The surface covered by this antibody Fv ran across helices and neighboring loops of a small DUF433 domain-containing protein from the Patescibacteria group. It was a mixed patch, with arginines and glutamates set among aromatic and aliphatic side chains.

Target sequence: MKSNIVKDPDILEGTPVVLGTRIPVSRILFLFKQGYTIDEISLEYPQLSEKIVASVLEEIAENYGSKTA

Starting Fv: VH: QITLKESGPTLVKPTQTLTLTCSFSGFSLSTPGVGVGWIRQPPGKALEWLALINYKGRTLHTTSLKTRLTISKDTSKNQVVLTMTNMDPVDTATYYCAREVLLGDSVDHVFDIWGQGTTVTVSS VL: ELVLTQPPSVSAAPGQKVTISCSGSSSNSGMAEVSWYQQLPGTAPKLLIYDNSKRPSGIPDRFSGSKSGTSATLGITGLQTGDEADYYCGTRESGSLRTVFGGGTELTVL

Backbone model:
């Protein structure tokens, strides 16, 4: 799985952002929490495809649920 | 040439409901990423953000006035309507509508074009 | 809840430089991008700066902006009497996406 989340000290002081953008991952999470669907989030931020939004959300879910034995 | 114009009563009695209409031209509220917000300013005081409606019809309201505010749109008429219940003299202010957009590669929408404002006085 | 604090007033002579500060609470950490609005007397606000430092078309380069942490600054050089206005910083609170404005700064050009 390739990551679409990057930290770069020159972009929003190292805040996790979507690869190739300045959009904070937390913004996607807050929109999702507010009930926005993946396609609606992509419409709010045209630089983000639905595939990229889905990938970011999946990566976050995997990081919290990844407790390999 | 993008314009927004506020309309509605300039005088409202305490406890009445205020209804303000924002009529705009030069853009469509069906365009992705576009919204219209309302901001008020009491005489001699600071700007206070009130509410926003976006192209999908999603709304946000300032927390302190959430139970008193309703915002809706009619995309085909290029209009946004703000309704504020139970008006009080402290609600006397100039009310602005403004277009909300995301400029360039920014992450936060800003109010790039504002209406001229309409002054509403709440008095008996 | 995010609060943006600005000095109530600043003043300087024509031709001078002035800065206007905008400070947010570090406990809120929701101040990703700061915008600035100019409100000339008797008029609606106008967008002056977005994304901390960028100018919309038509805004002269003597207006500048910067941000470091939870502090943002509007700079105005070559002050003119036509710059007398109220200046507001604004941002969207990350946790709620609601817009917050600062309390405003009245600039007097003496």
């Amino acid at each position: 799985m390739k990551s679409n989340i990057v930290k770069d000290p020159d972009i929003l002081e190292g805040t996790p952002v979507v690869l190739g953008t300045r959009i904070p991952v937390s913004r996607i999470l807050f929109l999702f929490k507010q009930g926005y669907t993946i396609d609606e989030i992509s419409l709010e931020y045209p630089q983000l495809s639905e595939k990229i939004v889905a990938s970011v959300l999946e990566e976050i879910a995997e990081n919290y649920g990844s407790k390999t034995a | 040439q993008i314009t927004l114009k506020e309309s509605g009563p300039t005088l409202v009695k305490p406890t009445q409901t205020l209804t303000l209409t924002c009529s705009f031209s030069g853009f469509s509220l069906s365009t992705p990423g576009v919204g219209v917000g309302w901001i008020r300013q009491p005489p001699g005081k600071a700007l206070e953000w009130l509410a926003l409606i976006n192209y999908k019809g999603r709304t946000l309201h300032t927390t302190s006035l959430k139970t008193r505010l309703t915002i809706s749109k009619d995309t085909s008429k290029n209009q946004v309507v703000l309704t504020m219940t139970n008006m009080d003299p402290v609600d006397t202010a100039t009310y602005y509508c403004a277009r909300e957009v995301l400029l360039g590669d920014s992450v936060d929408h800003v109010f790039d074009i504002w209406g001229q404002g309409t002054t509403v006085t709440v008095s008996s | 809840e995010l609060v943006l604090t600005q000095p109530p007033s600043v003043s300087a002579a024509p031709g001078q430089k002035v800065t206007i500060s905008c400070s947010g609470s570090s406990s809120n950490s929701g101040m990703a991008e700061v915008s600035w609005y100019q409100q000339l007397p008797g008029t609606a606000p106008k967008l002056l700066i977005y994304d901390n430092s960028k100018r919309p078309s038509g805004i002269p380069d003597r207006f500048s902006g910067s941000k470091s942490g939870t502090s943002a600054t509007l700079g105005i050089t070559g002050l003119q009497t036509g710059d007398e206005a109220d200046y507001y910083c604004g941002t969207r609170e990350s946790g709620s996406l609601r817009t917050v404005f600062g309390g405003g700064t009245e600039l007097t050009v003496l």

Every structure and shift in binding described here was computed, not measured. Residues are numbered sequentially along each chain, without an antibody numbering scheme, and binder positions are marked VH or VL.

## VH K56Q

The change VH K56Q, in CDR-H2, left predicted affinity about the same. The glutamine rested against target E40, but the starting Fv could not be placed reliably on the target, so there were no lysine contacts to compare. The starting design remained the current lead.

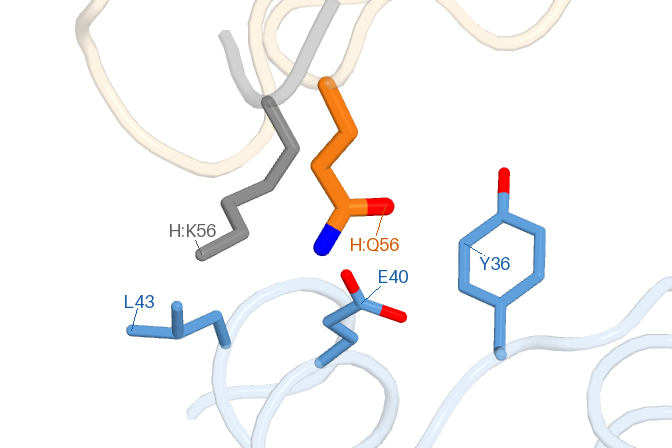
VH K56Q beside target Y36, E40 and L43, with the old side chain in gray, the new one in orange and target residues in blue. Only one of the repeated predictions is pictured each time, with dashes for its possible hydrogen bonds; the text goes by what most predictions agree on, which may be fewer bonds.

## VH V107E

Predicted binding was weaker with VH V107E, in CDR-H3. A small hydrophobic side chain became an acid, which is costly to bury, though neither design had a dependable placement to support that explanation.

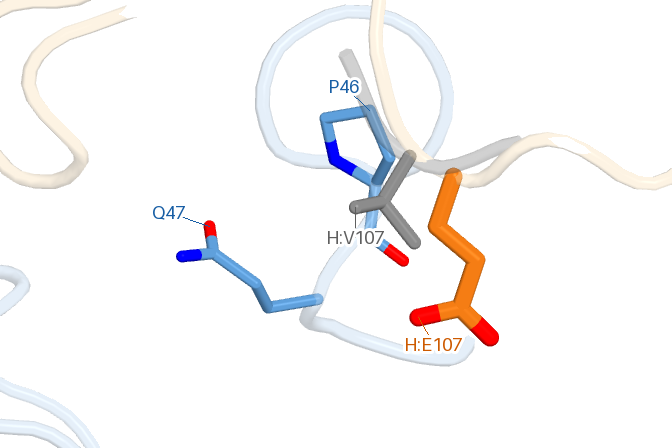
VH V107E near target P46 and Q47, with the old binder laid onto the new pose.

## VL G95Y

In CDR-L3, VL G95Y made no real difference to predicted affinity. Trading flexible glycine for a large ring left the binding geometry unsettled, and the change was not kept.

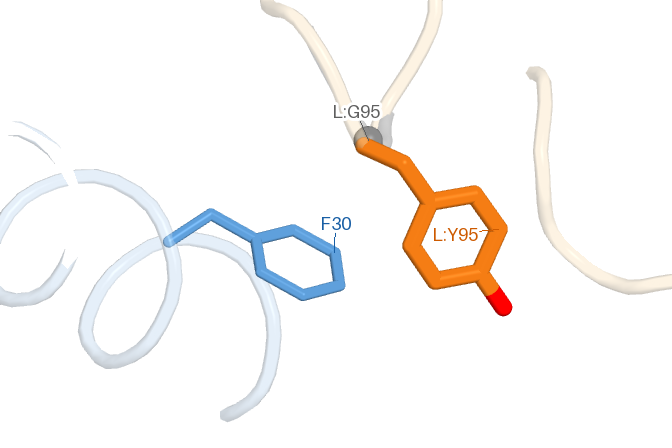
VL G95Y with target F30.

## VH N54Y

VH N54Y lowered predicted affinity. A compact amide in CDR-H2 gave way to a bulky phenol, but the modelled complexes were too uncertain to show whether size was the problem.

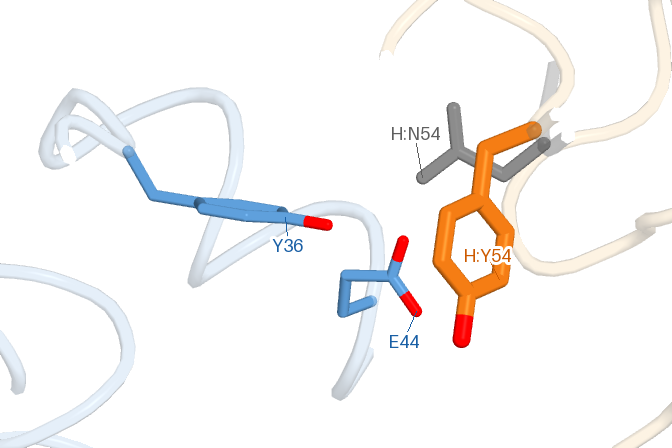
VH N54Y alongside target Y36 and E44.

## VH P32A/VL M31I

With VH P32A/VL M31I, predicted binding held roughly level. The variant removed a rigid proline from CDR-H1 and put a branched side chain in CDR-L1. No trustworthy contacts emerged, and neither change was carried forward.

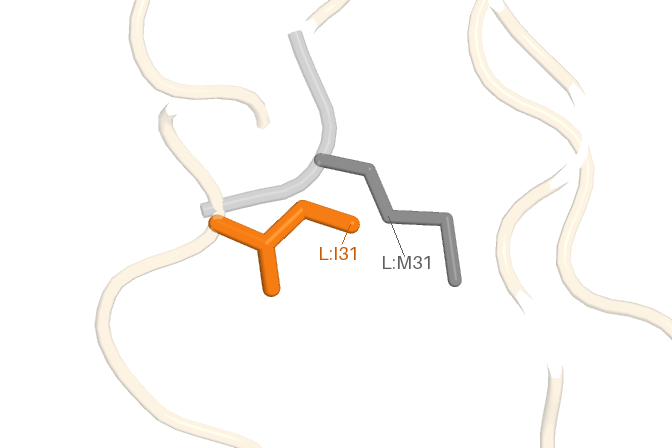
VL M31I, with no target residue close enough to be drawn.

## VH L102P/VL S94M

The pair VH L102P/VL S94M, in CDR-H3 and CDR-L3, weakened predicted binding. Proline restricts the backbone and might have distorted its loop, but the geometry was unresolved and the two effects could not be separated.

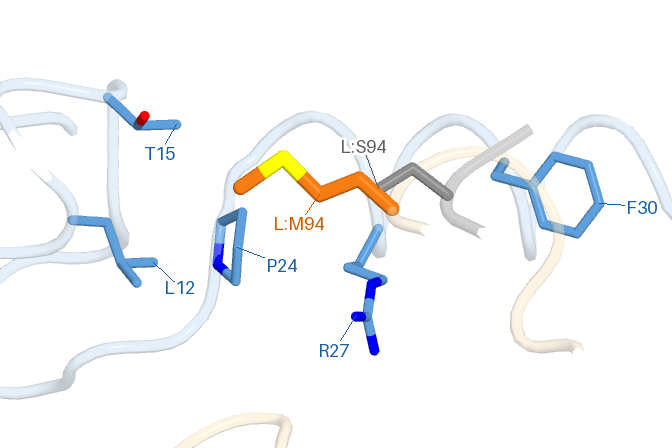
VL S94M among target L12, T15, P24, R27 and F30.

## VL L97F

Predicted affinity fell with VL L97F, which exchanged an aliphatic side chain in CDR-L3 for a flat ring. No reliable contacts were available to explain why. The starting design was still the current lead.

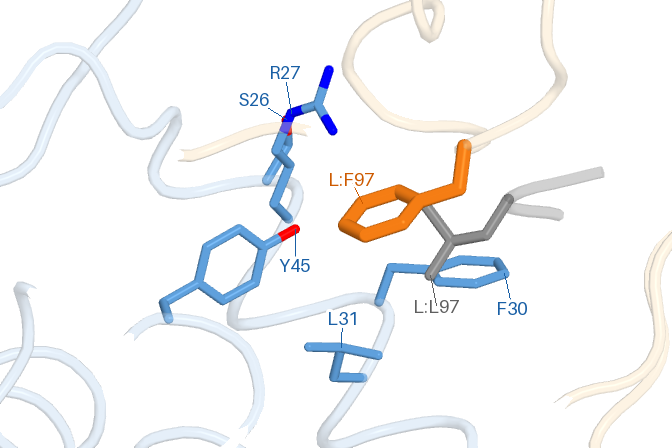
VL L97F with target S26, R27, F30, L31 and Y45.

## VH R58H/VL A32L

VH R58H/VL A32L strengthened predicted binding and became the current lead. The Fv now had a placement firm enough to read. In CDR-H2, VH H58 lay against target Y36 and hydrogen-bonded to target E40, a combination suited to a ring bearing polar nitrogens. In CDR-L1, VL L32 only grazed target L12, T15, P24 and R27.

The histidine's contacts looked more substantial, but the changes arrived together and neither could take sole credit. Both were carried forward.

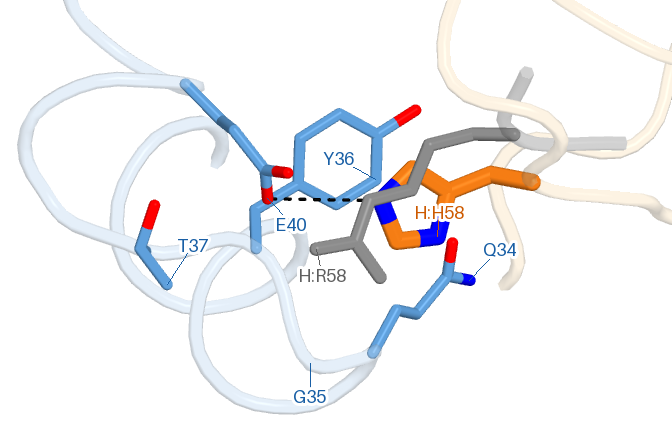
VH R58H near target Q34, G35, Y36, T37 and E40.

## VH L102Y

Against the current lead, VH L102Y gave lower predicted affinity. The CDR-H3 leucine had nestled against target Y45, whereas the tyrosine variant could not be positioned with confidence. Perhaps a larger, stiffer side chain fitted that spot poorly.

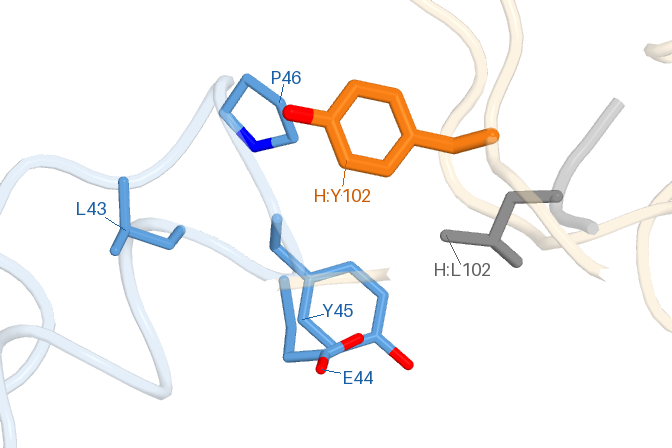
VH L102Y beside target L43, E44, Y45 and P46.

## VH V107D

VH V107D made predicted binding far weaker. The valine had sat against target I23 and P24, with backbone hydrogen bonds to target R27 and Y45. With aspartate, the complex lost its well-defined arrangement. Glutamate had also hurt here in the starting design, suggesting that an acid was a poor match for this nonpolar contact.

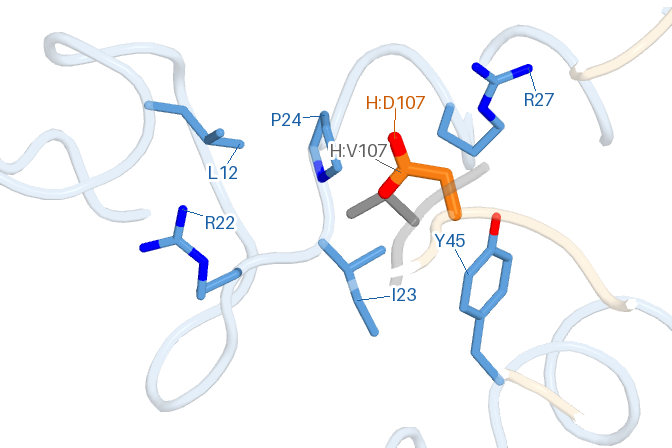
VH V107D among target L12, R22, I23, P24, R27 and Y45.

## VH H109Y

Predicted affinity dropped with VH H109Y, further along CDR-H3. Histidine had touched target E44 and hydrogen-bonded to it, while the variant's placement was uncertain. Tyrosine can also donate a hydrogen bond, but its longer reach may have put the donor out of position.

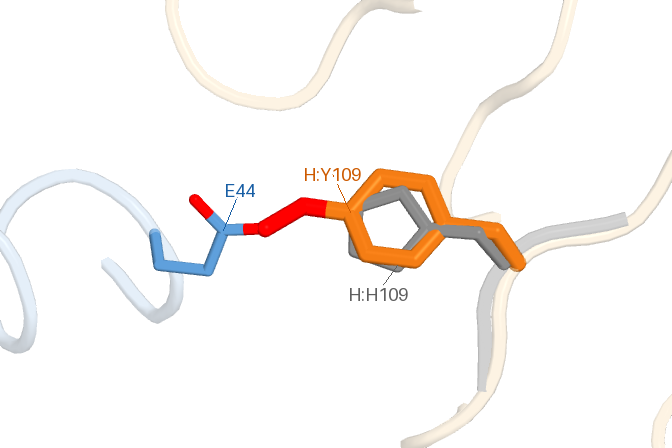
VH H109Y with target E44.

## VH K56Q on the current lead

Made alongside VH H58 and VL L32, VH K56Q gave far higher predicted affinity, and this variant became the current lead. Lysine had formed a salt bridge with target E40. Glutamine stayed against that residue but hydrogen-bonded to its backbone instead.

Since VH H58 already engaged target E40, a neutral amide reaching the backbone may have complemented it better than a charge did. The same change had been neutral in the starting design, so its value apparently depended on one or both of the intervening changes.

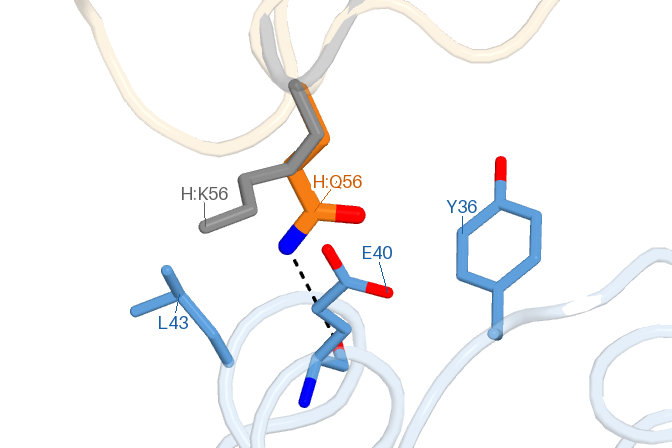
VH K56Q near target Y36, E40 and L43.

## VL L97W

VL L97W left predicted binding essentially unchanged and was not kept. Leucine had contacted target R27, F30 and L31, and tryptophan retained the first two. Elsewhere, target R27 lost its backbone hydrogen bond with VH V107 and its salt bridge with VH D108. Any benefit from the broad ring may have been cancelled by those losses.

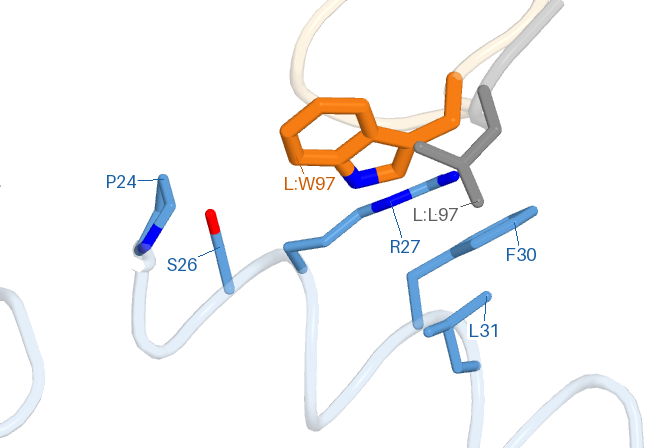
VL L97W with target P24, S26, R27, F30 and L31.

## VH H58K

With VH H58K, predicted affinity was lower. Lysine still leaned on target Y36, but a salt bridge to target E40 replaced the histidine's hydrogen bond and close packing there. The ring's shape seemed to be worth more than a full positive charge, and histidine stayed.

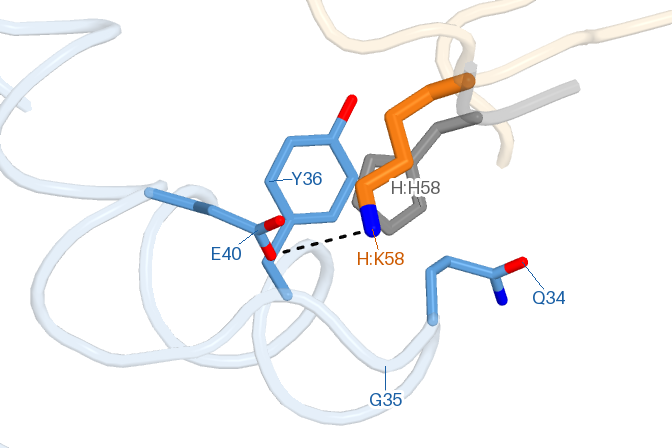
VH H58K beside target Q34, G35, Y36 and E40.

## VL L97Y

Predicted binding grew stronger with VL L97Y, which became the current lead. Tyrosine gave up the leucine's contact with target L31, remained against target R27 and F30, and added a hydrogen bond to that arginine.

An aromatic ring alone did not seem sufficient: tryptophan had been neutral, and phenylalanine had hurt, albeit in the starting design. The hydroxyl was a plausible source of the gain.

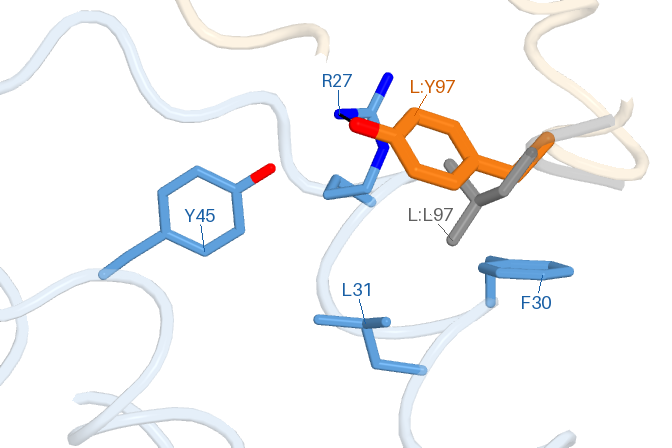
VL L97Y among target R27, F30, L31 and Y45.

## VH L102M

VH L102M sharply lowered predicted affinity. Methionine met target Y45 as leucine had, but other CDR-H3 interactions disappeared: the backbone hydrogen bonds from VH D105 to target R22 and from VH V107 to target R27, and the salt bridge between VH D108 and target R27. Branched leucine may have held the loop in a shape that flexible methionine did not maintain. The change was discarded.

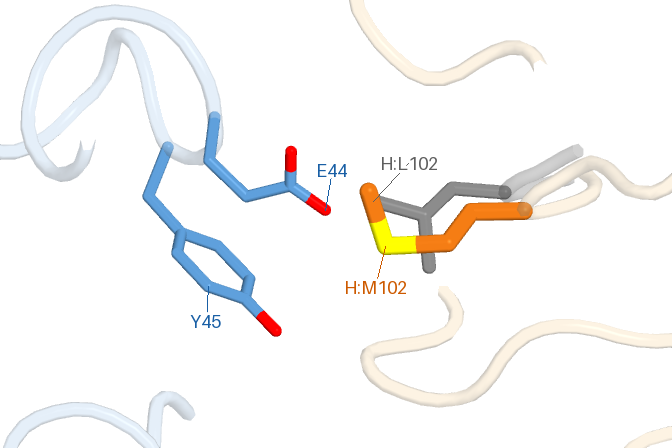
VH L102M next to target E44 and Y45.

## What this target wants from a binder

The best design combined VH K56Q/R58H with VL A32L/L97Y. Its predicted binding was far stronger than that of the starting Fv, although the modelled interface was only moderately confident.

Final Fv: VH: QITLKESGPTLVKPTQTLTLTCSFSGFSLSTPGVGVGWIRQPPGKALEWLALINYQGHTLHTTSLKTRLTISKDTSKNQVVLTMTNMDPVDTATYYCAREVLLGDSVDHVFDIWGQGTTVTVSS VL: ELVLTQPPSVSAAPGQKVTISCSGSSSNSGMLEVSWYQQLPGTAPKLLIYDNSKRPSGIPDRFSGSKSGTSATLGITGLQTGDEADYYCGTRESGSYRTVFGGGTELTVL

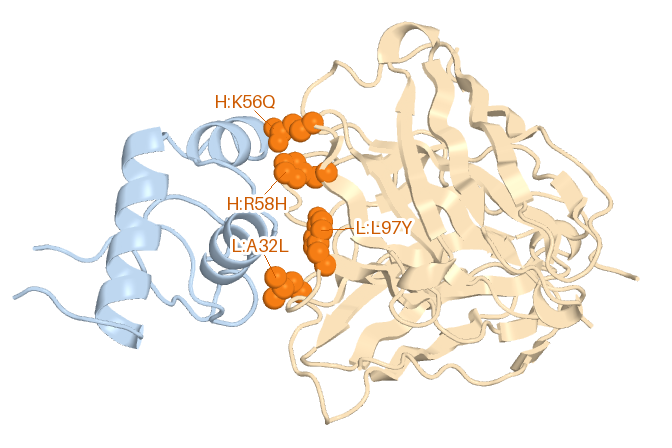
The whole final complex, with the target in pale blue, the binder in pale orange and side chains that differ from the start as orange spheres.

Around target Y36 and E40, the predictions favored hydrogen-bonding side chains in CDR-H2: glutamine at VH 56 together with histidine at VH 58. Against target R27 and F30, they favored tyrosine at VL 97, which offered both a packing surface and a polar tip.

In CDR-H3, they favored what was already there: leucine at VH 102 against target Y45, valine at VH 107 against target I23 and P24, and histidine at VH 109 bonded to target E44. VL L32 lay against target T15 and P24, though its contribution was never isolated. Salt bridges joined VH D108 to target R27, VL E33 and VL D51 to target R22, and VL K67 to target E13, but those binder positions were never varied.

The predictions argued against acids at VH 107, tyrosine at VH 54 or VH 109, and even a mild replacement of VH L102. They also gave no reward for choosing lysine to pair with target E40. Overall, they favored side chains that added a well-placed hydrogen bond while leaving the CDR-H3 contacts with target R22 and R27 intact.